Nanobody substitutions at the surface of Rhizobium ClpS

A phenylalanine on a helix, with a glutamate beside it and a largely nonpolar patch around it, marks the site we are looking at. It belongs to our target, the ATP-dependent Clp protease adapter protein ClpS from Rhizobium. Every structure and every conclusion about binding here comes from computation rather than measurement.

Here is the target: MGSKDGALKPKTATKPRLKRPRLYKVILVNDDYTPREFVILVLRAVFRMSEETGYRVMMTAHKLGTCVVVVCARDIAETKASEATDLAKDAGFPLMFTTEPEE

And here is our starting nanobody: QVQLQESGGGLVQPGGSLRLSCAASGRNIGFYAMGWFRQAPGKGREFVASIDFLGSKTDYTDSVKGRFTISRDNAKNTMYLQMNNLKPEDTATYYCARLTFVGGKLVVGNADHWGQGTQVTVSS

Modelled complex:
Amino acid sequence: MGSKDGALKPKTATKPRLKRPRLYKVILVNDDYTPREFVILVLRAVFRMSEETGYRVMMTAHKLGTCVVVVCARDIAETKASEATDLAKDAGFPLMFTTEPEE
Amino acid sequence: QVQLQESGGGLVQPGGSLRLSCAASGRNIGFYAMGWFRQAPGKGREFVASIDFLGSKTDYTDSVKGRFTISRDNAKNTMYLQMNNLKPEDTATYYCARLTFVGGKLVVGNADHWGQGTQVTVSS
């Protein structure tokens, strides 16, 4: 919703300017079966991370259970999460990437 | 998908050497463990060697340990089998295949995306 010229609403001081599109997090979910090196390989291939950044993201997910990989537009987030998860499934690993709205 | 093509087979005398290549096209094999298998006439296909996706862990059937070396060059999308000190019992059609994991373990029985095979004949 954007505030539009000619709105019939009362002359309130609160109406928002045009909102930016809602962004979505892509989230790496830790599991006990996917080798760490494979996780890094996927982060480099799908999310274009350096090996060093991929290691940090993988270790964060290992330690904390999850790690935010990227925040982007919904369609991009869903596409990349699906690409990464499908790549792992094709290789035989349960590695999963999910999406959720950024608050 | 990945498509595999073996090459490098031939006729060789006992004690000789051959190097097999498994060239891949389509998706890069760097995401997959890979394996070599062989099949002699009238016999089932048997496992020869495997290599994990990094090239850091290898495994071999007992009859080839110390004589065969599996390797990979992911930049060239190619896997290799160096075969030294060949014996008549190594005579077979050699195939490469993709391997997958099930339950965290490499499962050679689920090999797929088989190549066409290359013949190795070891004869006096």

Numbering is sequential along each chain, with no antibody scheme. That phenylalanine is target F38, and the binder meets it with F31 from CDR1 and F53 from CDR2, two of its three binding loops. From CDR3, binder F101 rests against target F93. Target D90 forms salt bridges with binder R27 and R98 and a hydrogen bond with binder Y32. Each mutant is made from, and compared with, the best design so far, which we call the working design.

Mutant 1. Our calculations indicate that F to L at position 53, with F to L at position 101, strongly disfavors complex formation. The original rings cover target P35, E37 and F38 from CDR2, and target F93 from CDR3. Leucine is hydrophobic too, but smaller, and the mutant cannot be placed reliably. Losing both rings may remove too much packing surface.

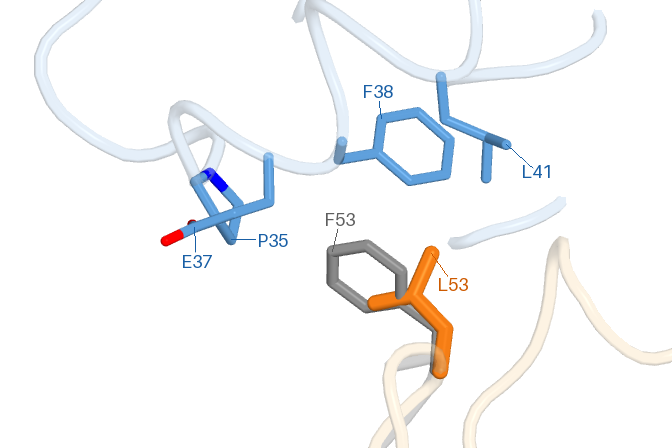
F to L at position 53, overlaid on the earlier pose, with the old side chain gray, the new one orange, and target P35, E37, F38 and L41 blue. Dashes in these pictures mark polar contacts in a single prediction; the text counts only contacts that most of the models share.

Mutant 2. With T to R at position 100, predicted affinity seems about the same. The CDR3 threonine only grazes target D90 and A91. Arginine lies against D90 but forms no salt bridge, so its charge apparently adds little. We keep threonine.

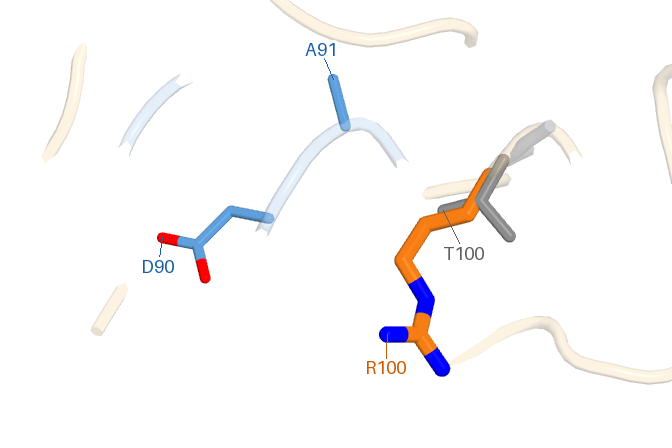
T to R at position 100, beside target D90 and A91.

Mutant 3. The computed outcome of L to S at position 54, with G to R at position 103, is improved engagement. In CDR2, leucine presses against target E37, whereas serine hardly reaches it. Position 103 in CDR3 has no steady partner either way, and binder R27 leaves target L87. A small polar group may suit the glutamate better, but we cannot divide the credit. Both substitutions enter the working design.

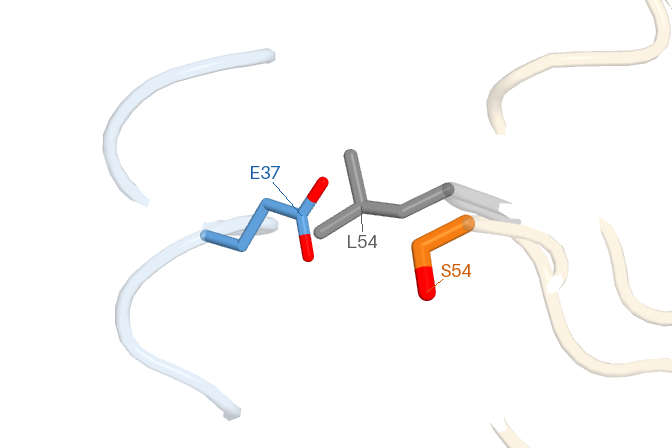
L to S at position 54, beside target E37.

Mutant 4. For F to L at position 53 and S to E at position 54, the prediction is a large loss of affinity. The ring covering target P35, E37 and F38 is gone, and no dependable binding mode emerges. Repulsion between the new glutamate and target E37 plausibly compounds the reduced packing.

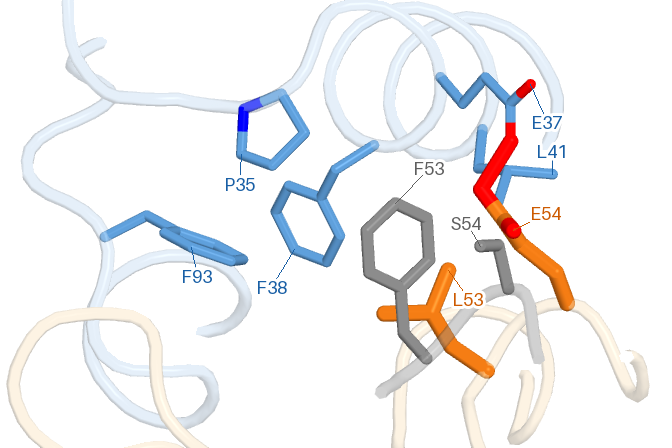
F to L at position 53 and S to E at position 54, near target P35, E37 and F38.

Mutant 5. Following F to Y at position 101, the modelled complex is more stable. Tyrosine preserves the contact with target F93, and its backbone now hydrogen bonds to the backbone of target A91. Binder T100 also settles against A91. The added hydroxyl does not make that bond, so it may help indirectly, by changing how CDR3 sits. We carry Y101 forward.

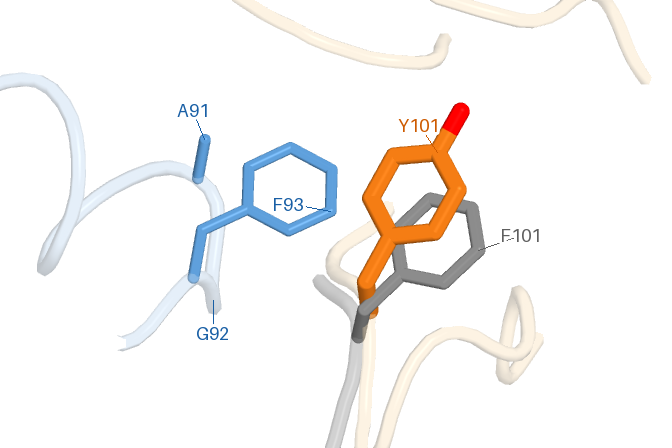
F to Y at position 101, with target A91, G92 and F93.

Mutant 6. The expected effect on binding of F to L at position 53, with R to W at position 103, is roughly neutral. Leucine keeps target F38 and trades P35 and E37 for F93. Tryptophan leans on target Y33, which arginine only brushes. Binder R27 regains target L87 and binder R98 bridges to target D90, while binder F31 and Y32 lose packing on target A45 and D90, respectively. Gains may offset losses, making leucine tolerable in this setting. We adopt neither substitution.

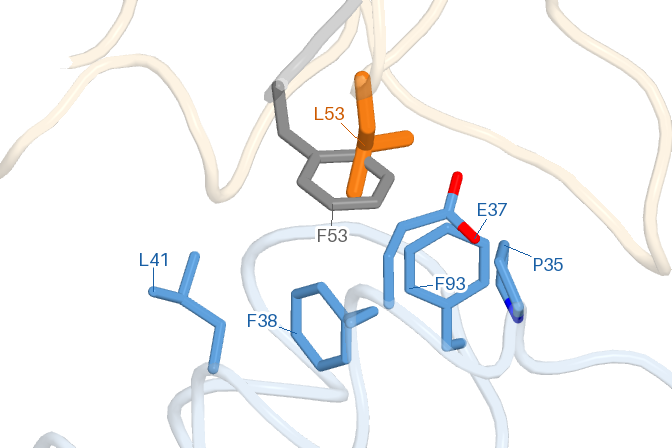
F to L at position 53, with target P35, E37, F38, L41 and F93.

Mutant 7. Our calculations indicate that F to S at position 31, with F to I at position 53, heavily disfavors the complex. Binder F31 spans target F38, L41, V42, A45 and L87, a nonpolar surface that a small polar serine is unlikely to cover. With the CDR2 ring also removed, we obtain no trustworthy arrangement.

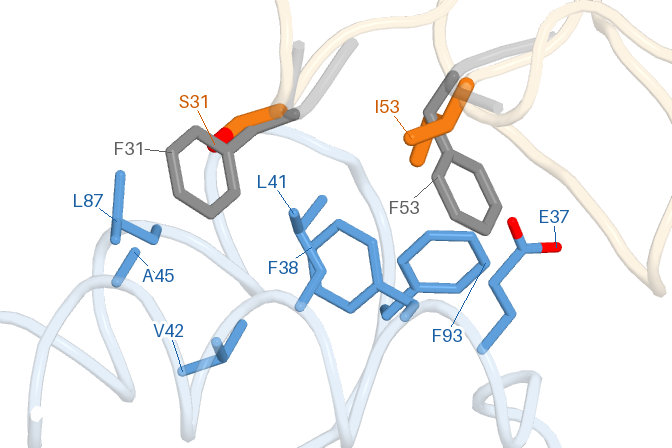
F to S at position 31 and F to I at position 53, overlaid on the earlier pose near target F38, L41 and L87.

Mutant 8. With R to G at position 98 and G to S at position 104, predicted affinity is far lower. In the working design these CDR3 residues only skim target D90 and Y33, respectively, and the mutant's placement is uncertain. Such light contacts do not explain the loss. Adding one glycine and removing another could alter the loop's shape.

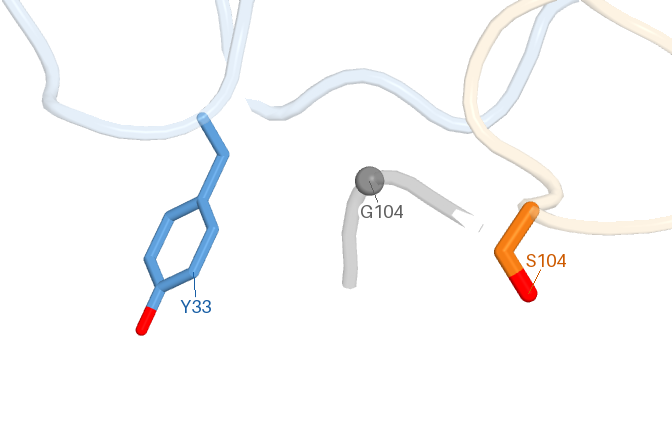
G to S at position 104, overlaid on the earlier pose near target Y33.

Mutant 9. The modelled outcome of V to S at position 102, with L to I at position 106, is better engagement. Neither original CDR3 residue holds a steady contact, and afterward only serine lightly meets target G92. Elsewhere, binder F53 gains target L41, and binder R98 forms its salt bridge with target D90. The benefit therefore looks indirect, and both substitutions join the working design.

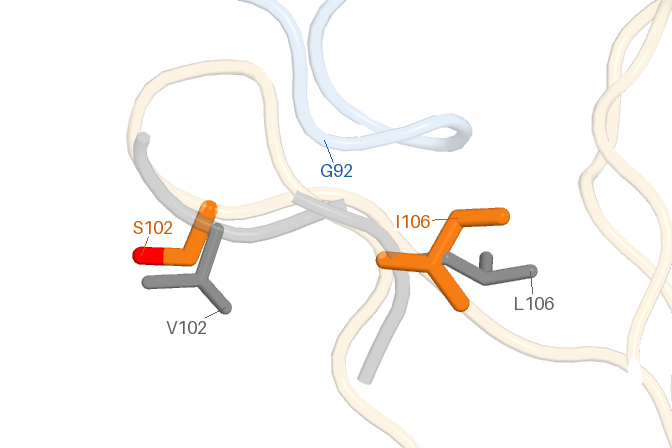
V to S at position 102 and L to I at position 106, with target G92.

Mutant 10. For F to V at position 31 and G to E at position 104, we predict a steep loss of affinity. No convincing pose remains. Valine is nonpolar but probably too short to replace a ring reaching from target F38 to L87. Glutamate also puts bulk and charge where glycine sits close to target Y33, so either change could be responsible.

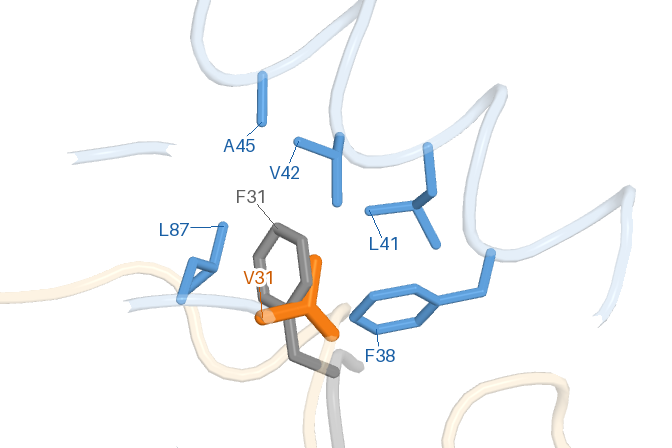
F to V at position 31, with target F38, L41, V42, A45 and L87.

Mutant 11. Following F to Q at position 53 and S to K at position 54, the computed complex is much less stable. Lysine might in principle complement target E37, but the mutant has no well-defined pose to support that idea. Glutamine is probably a poor replacement for the ring lying across target P35, E37, F38 and L41.

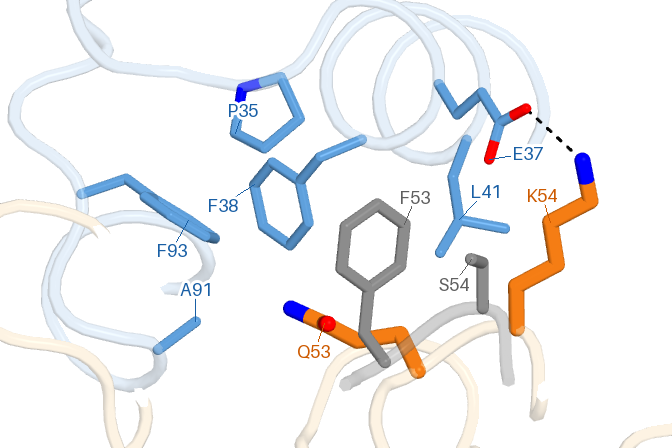
F to Q at position 53 and S to K at position 54, near target E37, F38 and L41.

Mutant 12. The predicted effect on binding of F to Y at position 53, with Y to F at position 101, is strongly negative. We effectively move a hydroxyl from the ring by target G92 and F93 to the ring by target F38 and L41, and the binding mode becomes uncertain. The two sites may differ in their tolerance for polarity, though this pair cannot tell us which change hurts.

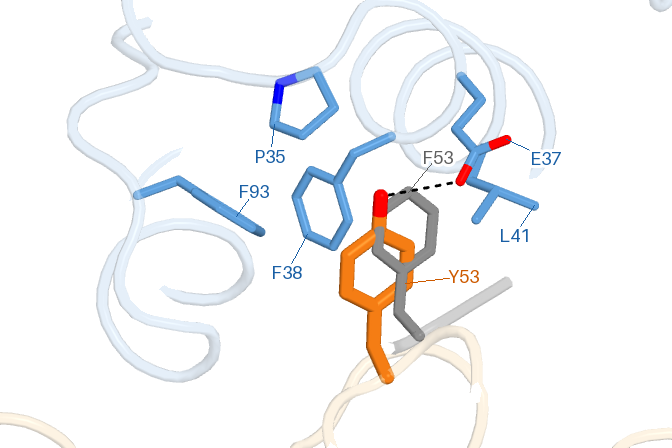
F to Y at position 53, with target P35, E37, F38, L41 and F93.

Mutant 13. Our calculations indicate that Y to M at position 32, with S to Q at position 102, is about neutral toward complex formation. Methionine gives up tyrosine's hydrogen bond to target D90 and its packing on D90 and A91. Glutamine, like serine, just grazes target G92. Meanwhile, binder R98 hydrogen bonds to the D90 backbone and binder Y101 closes on A91, perhaps compensating. The working design stays unchanged.

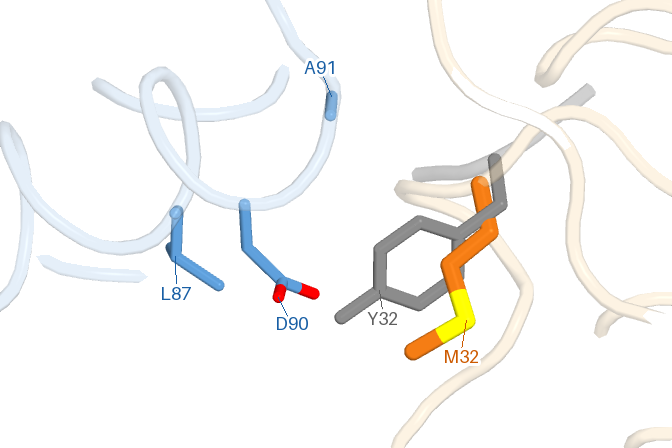
Y to M at position 32, with target L87, D90 and A91.

Mutant 14. With F to M at position 53 and R to N at position 98, expected affinity is much lower. Flexible methionine replaces the flat ring against target F38 and its neighbors, and neutral asparagine cannot form the salt bridge to target D90. Disturbing both regions may be why no reliable complex emerges.

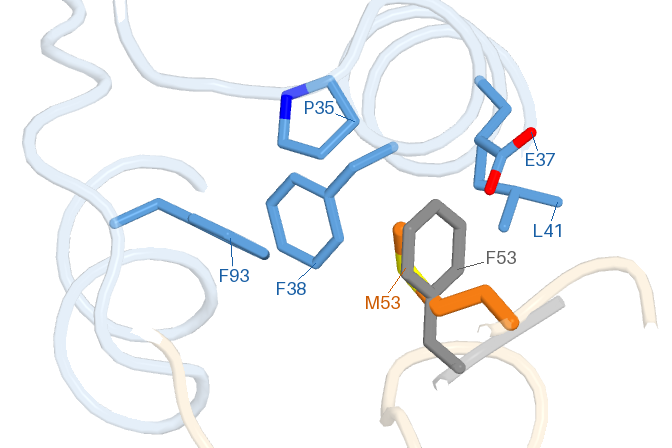
F to M at position 53, with target P35, E37, F38, L41 and F93.

Mutant 15. The computed outcome of Y to I at position 101, with R to W at position 103, is a major loss of engagement. Isoleucine still meets target F93, but loses the packing on G92 and the backbone bond to A91. Tryptophan fails to hold target Y33, against which arginine now rests. Since tryptophan does reach Y33 in mutant 6, its fit apparently depends on the surrounding residues.

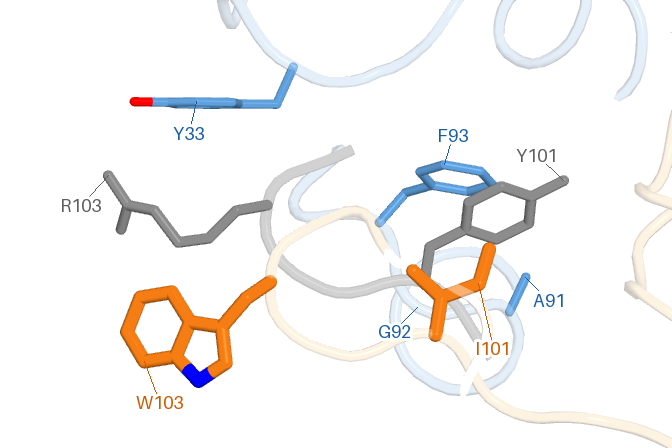
Y to I at position 101 and R to W at position 103, with target Y33, A91, G92 and F93.

Mutant 16. For Y to F at position 101 alone, the prediction is a large drop in affinity. Phenylalanine retains the backbone bond to target A91 and the contact with F93, but no longer covers G92, and binder R103 loses its packing on target Y33. This isolates the hydroxyl as important, possibly for seating CDR3, although we identify no direct partner for it. This substitution could also suffice to explain mutant 12.

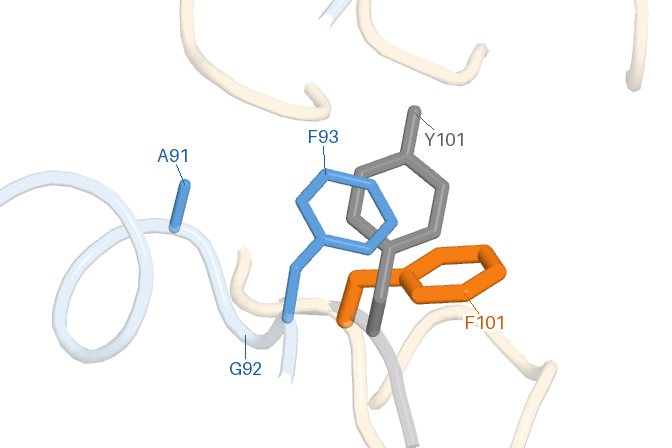
Y to F at position 101, with target A91, G92 and F93.

Mutant 17. Following R to A at position 98 and T to W at position 100, the modelled complex is far less stable. Its geometry is unresolved, so we can only infer why. Alanine removes the charge paired with target D90, and bulky tryptophan may crowd the spot where threonine lightly meets target D90 and A91.

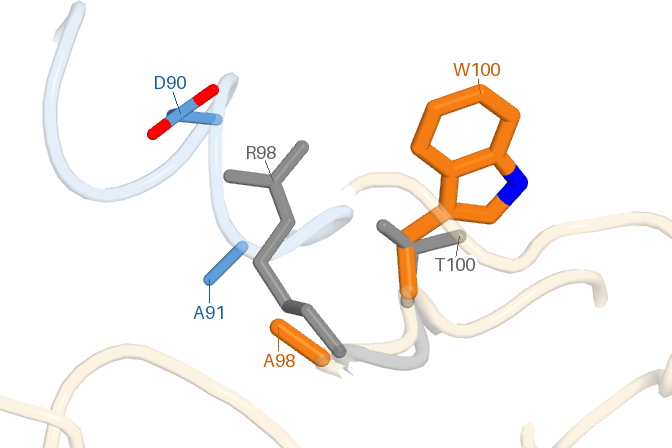
R to A at position 98 and T to W at position 100, overlaid on the earlier pose near target D90 and A91.

Mutant 18. The expected effect on binding of K to R at position 105, with I to L at position 106, is negative. Neither CDR3 position has a steady target partner before or after, so the contacts offer no explanation. We retain K105 and I106.

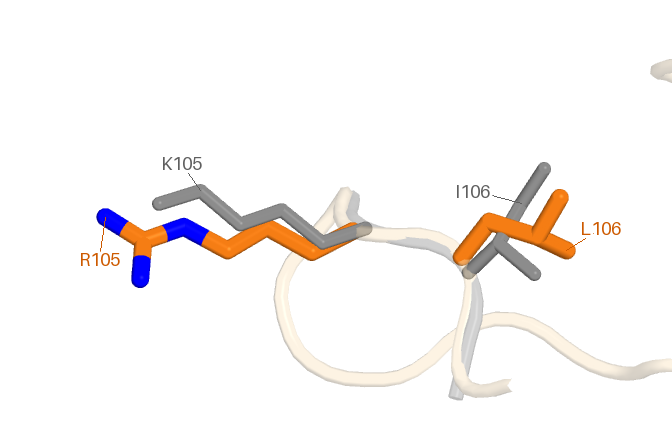
K to R at position 105 and I to L at position 106, with no target residue near enough to draw.

Mutant 19. Our calculations indicate that F to Q at position 53 alone strongly disfavors complex formation. Glutamine contacts target F93 instead of P35, E37, F38 and L41. Binder R103 loses its packing on target Y33, although binder R27 recovers target L87. A polar amide seems unable to replace the ring's broad hydrophobic contact, which could also account for mutant 11.

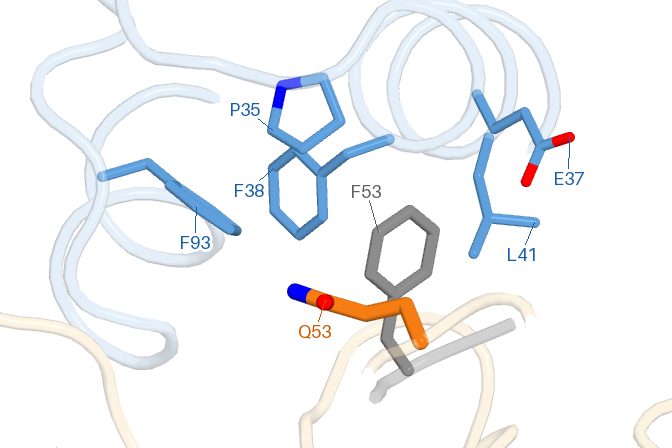
F to Q at position 53, with target P35, E37, F38, L41 and F93.

Our best design overall is mutant 9, which has a confidently modelled interface and is predicted to bind far better than the start. It carries L to S at position 54, F to Y at position 101, V to S at position 102, G to R at position 103 and L to I at position 106.

Here is its sequence: QVQLQESGGGLVQPGGSLRLSCAASGRNIGFYAMGWFRQAPGKGREFVASIDFSGSKTDYTDSVKGRFTISRDNAKNTMYLQMNNLKPEDTATYYCARLTYSRGKIVVGNADHWGQGTQVTVSS

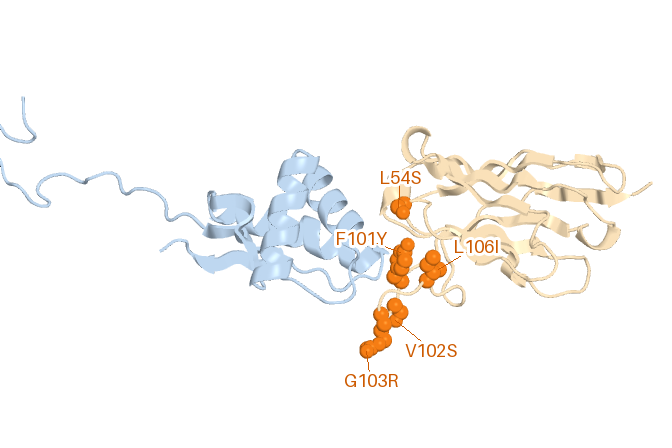
The final complex, with the target pale blue, the binder pale orange and the side chains that differ from the start as orange spheres.

So what does this target want? The predictions favor broad hydrophobic side chains around target F38 and L41, supplied by binder F31 and F53. Glutamine at 53 is costly by itself, and leucine is tolerated only in one combination, alongside Y101 and W103. The case for F31 rests on its extensive packing and on paired substitutions. At binder position 101, the preference is specifically for tyrosine, lying against target G92 and F93 with its backbone bonded to A91.

Around that core, the predictions favor binder R98 opposite target D90, although it is never replaced alone. Binder Y32 also engages D90, but appears more replaceable. Binder R103 against target Y33, small polar serines at 54 and 102, and isoleucine at 106 all arrive in favorable pairs, so their individual contributions remain open. The predictions argue against making the hydrophobic core polar, removing the hydroxyl at 101, or assuming that CDR3 residues with little target contact are free to change.